Side-chain changes in a nanobody against a Leuconostoc thioredoxin-related protein

Target sequence: MEKVFYNSFNELKHKIKNGKYVLVFTADWCGDCKFIEPVLPEIENTFREYQFINIDTDKNMHIARSLNIFGIPSFVVYDSGKEIDRLVNKDRKTKNEIISFIDQAIER

Starting nanobody: EVQLVESGGGLVQAGGSLRLSCAASGSIRFGSRTRWYRQAPGKQRELVASITLSGSTKYVDSVKGRFTISRDNAENTLYLQMNSLKPEDTAVYYCWDLILGSDPPAYWGQGTQVTVSS

The site was largely helical. Target D103 and E107 formed an acidic patch facing nanobody CDR1 and CDR2, while target E42, T46, K95 and I99 met CDR3, and target R48 and E49 met the framework. Numbering is sequential along each chain, and all changes were in the nanobody.

The structures and binding outcomes were computational predictions, and none was measured. Each round started from the template, the best design up to that point.

Round 1 changed R to H at position 33, K to H at 58, W to Y at 96 and P to N at 105. R33 had formed salt bridges with the acidic patch, K58 and W96 had hydrogen-bonded to target backbone, and P105 had rested against target E42, K95 and I99. The set was computed to be strongly unfavorable. No reliable pose emerged, possibly because mostly neutral histidines offered the patch little attraction.

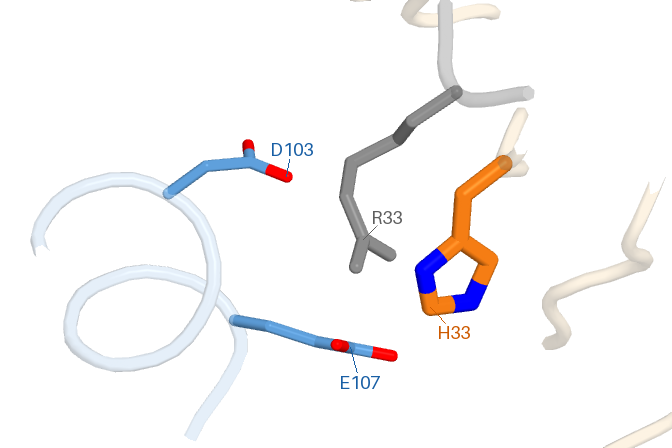
R to H at position 33 near target D103 and E107, with the old side chain gray, the new one orange and target residues blue. The close-ups each come from a single predicted structure, whose polar contacts are dashed; only those that persist from model to model count as bonds in the text.

Round 2 changed L to I at position 100, G to Q at 101, D to N at 103 and P to Y at 104. L100 had touched target I99, binder D103 had paired with target K95, and G101 and P104 had grazed target N96 and E42, respectively. The computed effect was strongly unfavorable. The binder could not be placed confidently, and losing the charge opposite target K95 may have contributed.

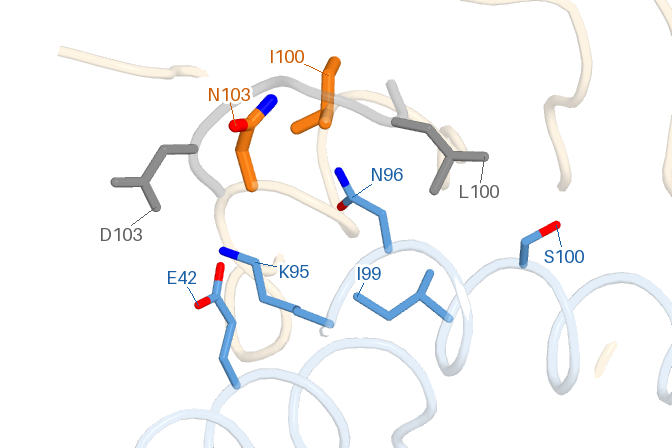
D to N at position 103 and L to I at 100, overlaid on the template pose near target K95 and I99.

Round 3 changed L to F at position 100, P to I at 104, P to Y at 105 and A to V at 106. Together the old residues had contacted target E42, T46, K95 and I99. This was computed to be unfavorable. I104 lay against target N96 and I99 and V106 still met target T46, but Y105 had no lasting contact and F100 only brushed target S100. The aromatic rings may have fitted poorly.

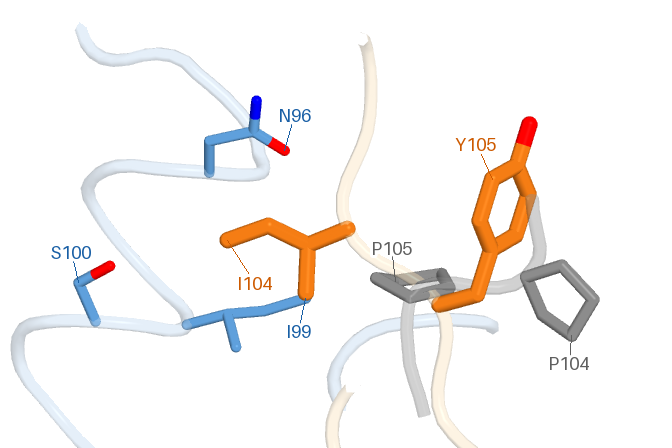
P to I at position 104 and P to Y at 105 near target N96, I99 and S100, with the template overlaid on the new pose.

Round 4 changed S to E at position 32, T to S at 34, I to K at 99 and P to S at 105. Only P105 had made steady contact, with target E42, K95 and I99. The combination was computed to be favorable and became the template. S105 merely grazed target E42, but the backbones of G101 and P104 gained hydrogen bonds to target N96 and K95, respectively. L98 reached target I99, and binder D103 no longer sat near the like charge of target E42. Removing proline may have let the loop settle, though no change was isolated.

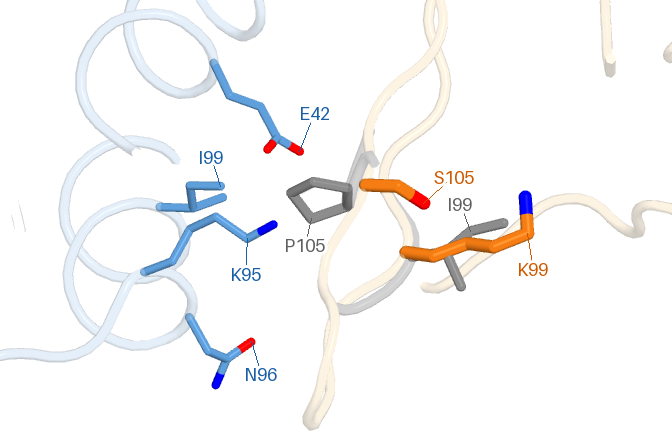
P to S at position 105 and I to K at 99, with target E42, K95, N96 and I99.

Round 5 changed R to H at position 33, L to F at 98 and A to H at 106. R33 had engaged the acidic patch, L98 target I99 and D103, and A106 target T46. The result was computed to be strongly unfavorable. The pose was uncertain, perhaps through lost charge or crowding by the rings.

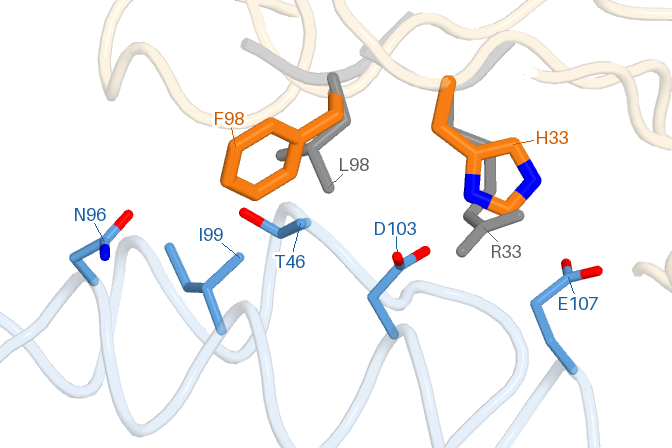
R to H at position 33 and L to F at 98, overlaid on the template pose near target I99, D103 and E107.

Round 6 changed I to F at position 28, T to S at 52, L to S at 53 and K to P at 99. None had consistently touched the target. The computed outcome was unfavorable. S105 gained hydrogen bonds to target E42 and K95, but G101 lost its bond to target N96, and K58 and L100 lost packing. Proline may have distorted CDR3.

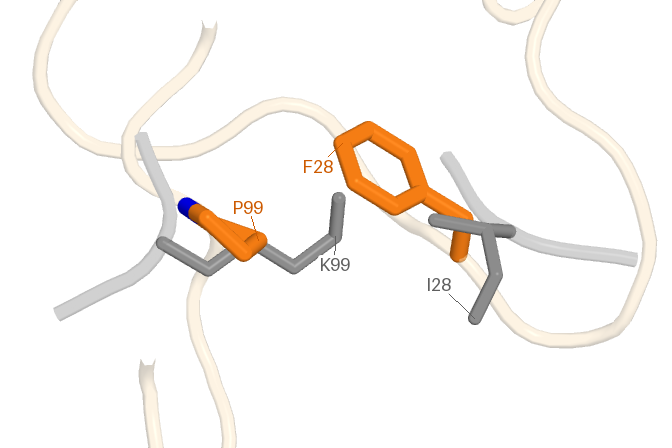
I to F at position 28 and K to P at 99, with no target residue close enough to draw.

Round 7 changed R to N at position 35, K to Y at 58 and L to T at 100. R35 had salt-bridged the acidic patch and touched target I106, K58 had bonded to the backbone of target I106 through R108, and L100 had met target S100. These changes were computed to be highly unfavorable. No dependable pose remained, plausibly because positive charge was removed opposite the patch.

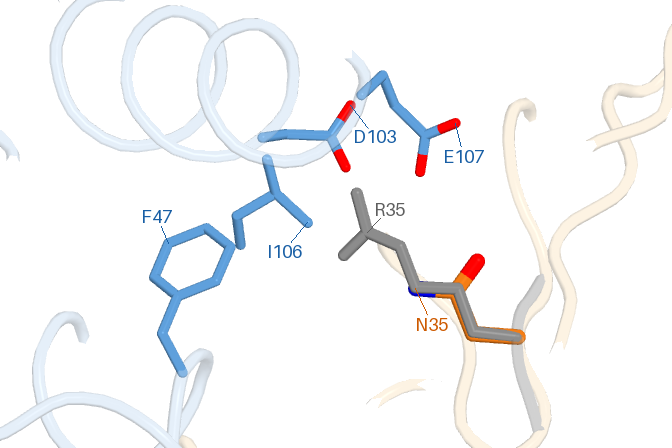
R to N at position 35, overlaid on the template pose near target D103, I106 and E107.

Round 8 changed R to K at position 35, K to Q at 58, L to S at 100 and G to L at 101. Besides the contacts just described, this involved G101's backbone bond to target N96. It was computed to be strongly unfavorable. Placement was unreliable despite the retained charge at 35, perhaps because lysine cannot reproduce arginine's hydrogen bonding, though the other changes could equally have been responsible.

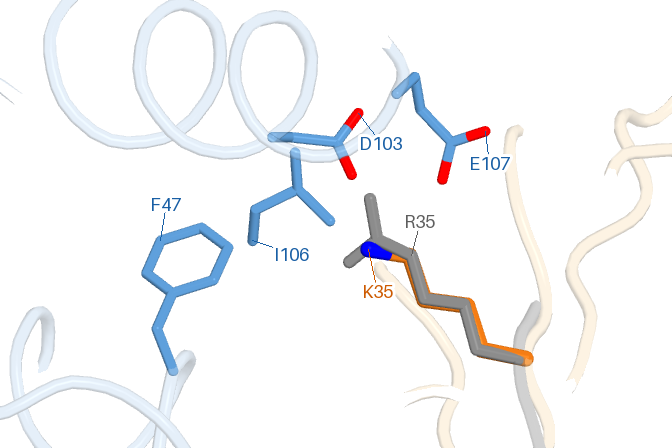
R to K at position 35, overlaid on the template pose near target D103, I106 and E107.

Round 9 changed R to E at position 33, L to W at 98 and P to Y at 104. R33 had paired with the acidic patch, L98 had touched target I99 and D103, and P104 had lain against target K95, N96 and I99. The computed effect was very unfavorable. No convincing complex emerged, and the patch would likely repel glutamate.

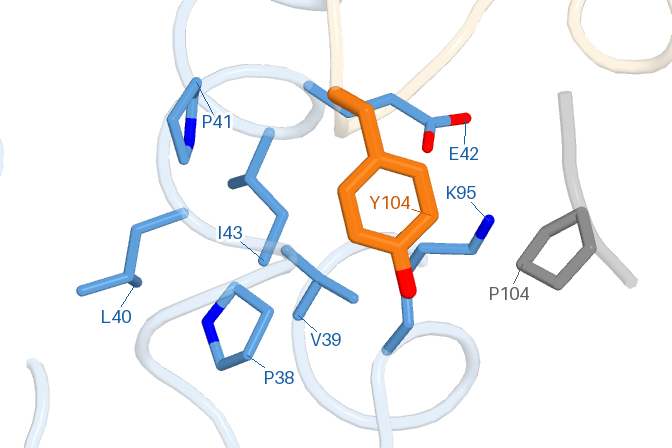
P to Y at position 104, overlaid on the template pose near target E42 and K95.

Round 10 changed K to Q at position 58, W to H at 96, G to Q at 101 and P to L at 104. Their hydrogen-bond partners had included target E107, T46, N96 and K95, respectively. This set was computed to be strongly unfavorable. Without a trustworthy pose, the cause could not be located.

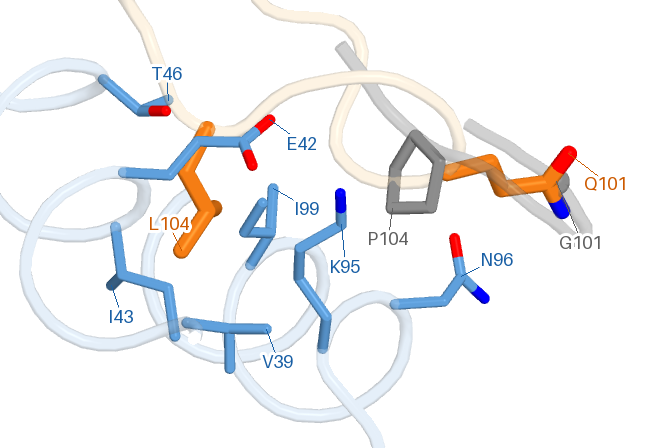
P to L at position 104 and G to Q at 101, overlaid on the template pose near target K95, N96 and I99.

Round 11 changed K to Q at position 58, G to Y at 101, D to Q at 103 and S to N at 105. K58 had held the target's C-terminal backbone, while the others had met target N96, K95 and, faintly, E42. The computed result was highly unfavorable. The pose was unresolved, possibly because charged contacts were removed at both ends of the site.

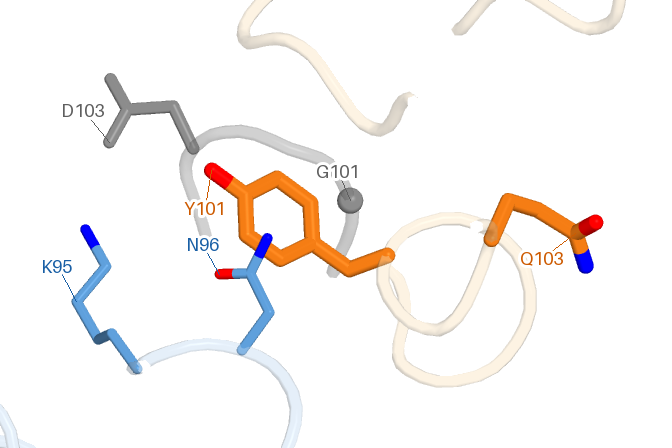
G to Y at position 101 and D to Q at 103, with target K95 and N96.

Round 12 changed L to D at position 98, L to R at 100, G to Y at 101 and P to I at 104. These residues had lined the target helix from K95 to D103. The variant was computed to be strongly unfavorable. It lacked a reliable pose, and D98 may have been repelled by target D103.

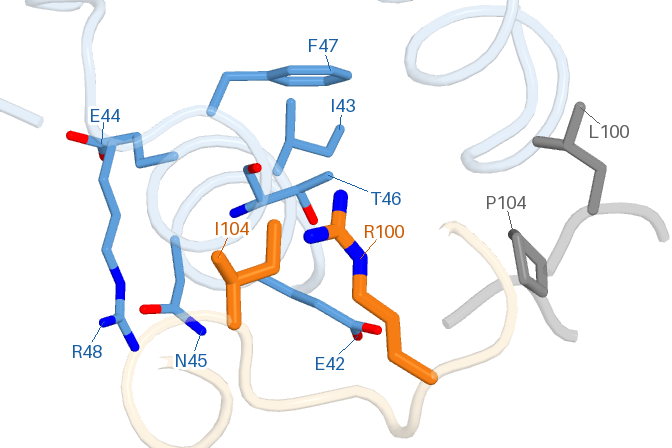
P to I at position 104 and L to R at 100, overlaid on the template pose near target E42 through R48.

Round 13 changed R to K at position 35, K to Q at 58 and L to I at 98. All had contacted the acidic patch. Together they were computed to be very unfavorable. Placement was again uncertain, which, as in round 8, suggested a need for R35, K58 or both.

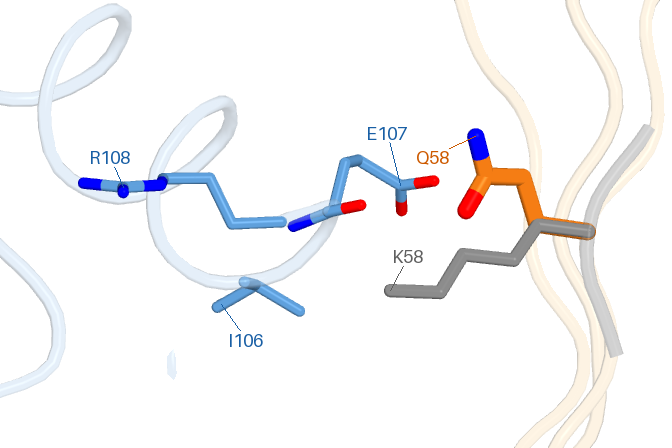
K to Q at position 58, overlaid on the template pose near target I106, E107 and R108.

Round 14 changed I to F at position 28, L to S at 53 and D to E at 103. Only binder D103 had a steady partner, target K95. The set was computed to be favorable and became the template. E103 kept the salt bridge despite lying near target E42. L100 shifted from target S100 to N96, and L47 and S105 gained backbone hydrogen bonds with target E49 and E42, respectively. Y37 lost its bond to target E49, and L98 left target I99. F28 and S53 made no steady contact and had also appeared in round 6, so the longer acid was the likelier, though unproven, cause.

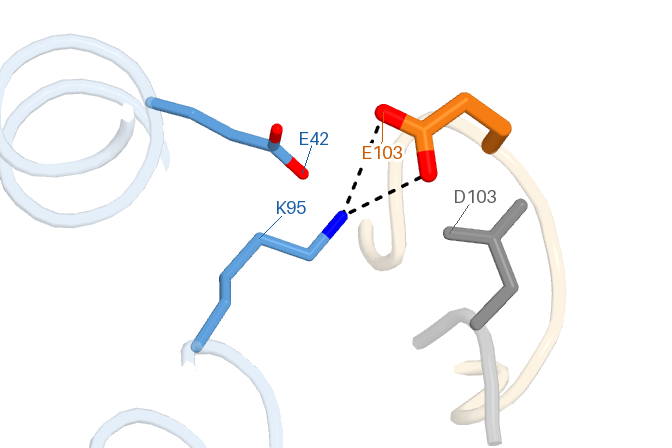
D to E at position 103 near target E42 and K95, with the previous template overlaid on the new pose.

Round 15 changed L to M at position 98, E to N at 103 and S to T at 105. L98 had touched target D103, E103 had paired with target K95, and S105 had bonded to target E42, K95 and N96. The computed outcome was strongly unfavorable. M98 reached target I99, but N103 only hydrogen-bonded to target K95 and T105 disengaged. The polar losses probably outweighed the added packing.

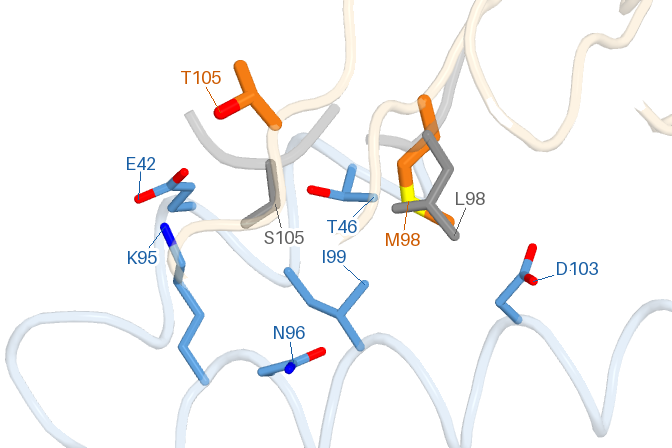
L to M at position 98 and S to T at 105, with target E42, K95, I99 and D103.

Round 16 changed R to N at position 35, K to R at 58 and E to Y at 103. R35 and K58 had engaged the acidic patch, and E103 target K95. This was computed to be highly unfavorable. R58 formed a salt bridge with target E107, apparently too little compensation when N35 lost contact and Y103 only leaned on target E42.

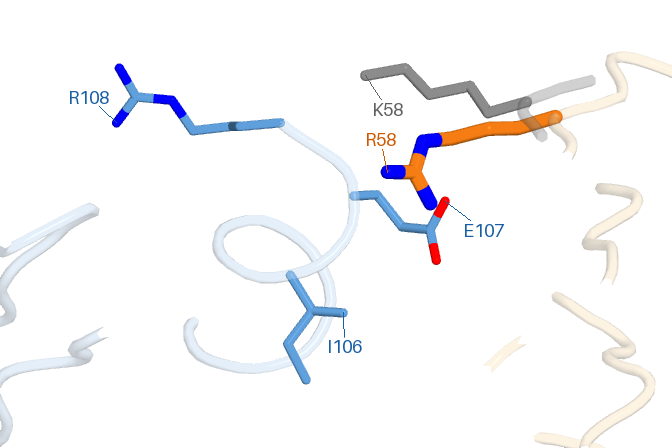
K to R at position 58, with target I106, E107 and R108.

Round 17 changed R to M at position 35, S to D at 50 and A to H at 106. R35 had bridged the acidic patch, S50 had hydrogen-bonded to target E107, and A106 had touched target T46. The computed effect was strongly unfavorable. No credible pose resulted, plausibly because the face opposite the patch lost a base and gained an acid.

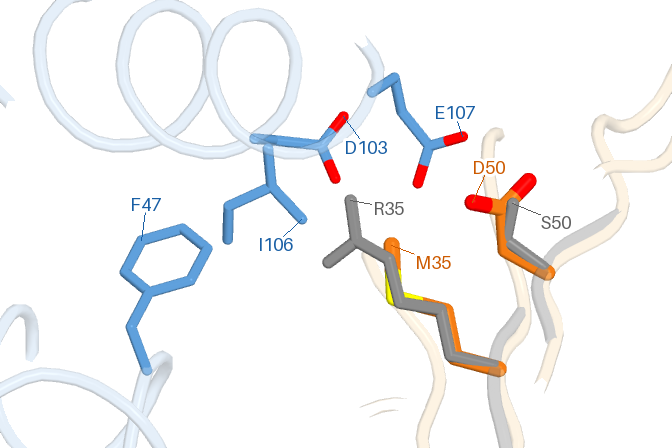
R to M at position 35 and S to D at 50, overlaid on the template pose near target D103 and E107.

The best design carried the changes of rounds 4 and 14 and was computed to be far more favorable than the start, with a confidently predicted interface.

Final nanobody: EVQLVESGGGLVQAGGSLRLSCAASGSFRFGERSRWYRQAPGKQRELVASITSSGSTKYVDSVKGRFTISRDNAENTLYLQMNSLKPEDTAVYYCWDLKLGSEPSAYWGQGTQVTVSS

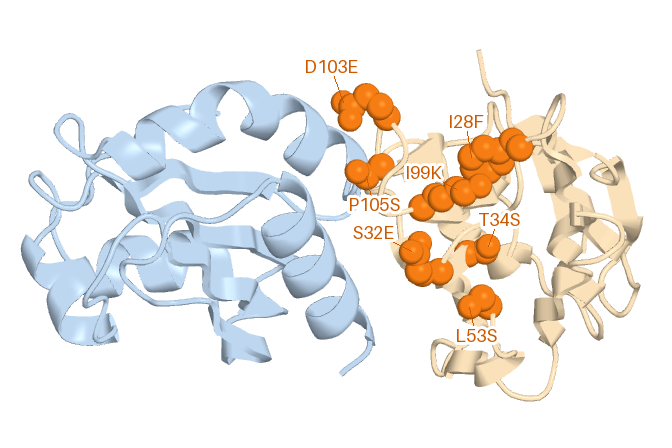
The final complex, with the target pale blue, the binder pale orange and side chains that differ from the start as orange spheres.

The predictions favored binder R33 and R35 against target D103 and E107, supported by hydrogen bonds from S50 and K58. In CDR3 they favored an acid at 103 facing target K95, a small polar serine at 105, glycine at 101, proline at 104, and leucines at 98 and 100 along the target helix. W96 and a small side chain at 106 covered target T46, while the framework contacts of Y37, R45, L47 and W108 went untested. The predictions disfavored removing positive charge or adding acids opposite the acidic patch, neutralizing binder position 103, and putting new aromatic rings into CDR3. Because changes always came in groups, each single-position preference remained an inference.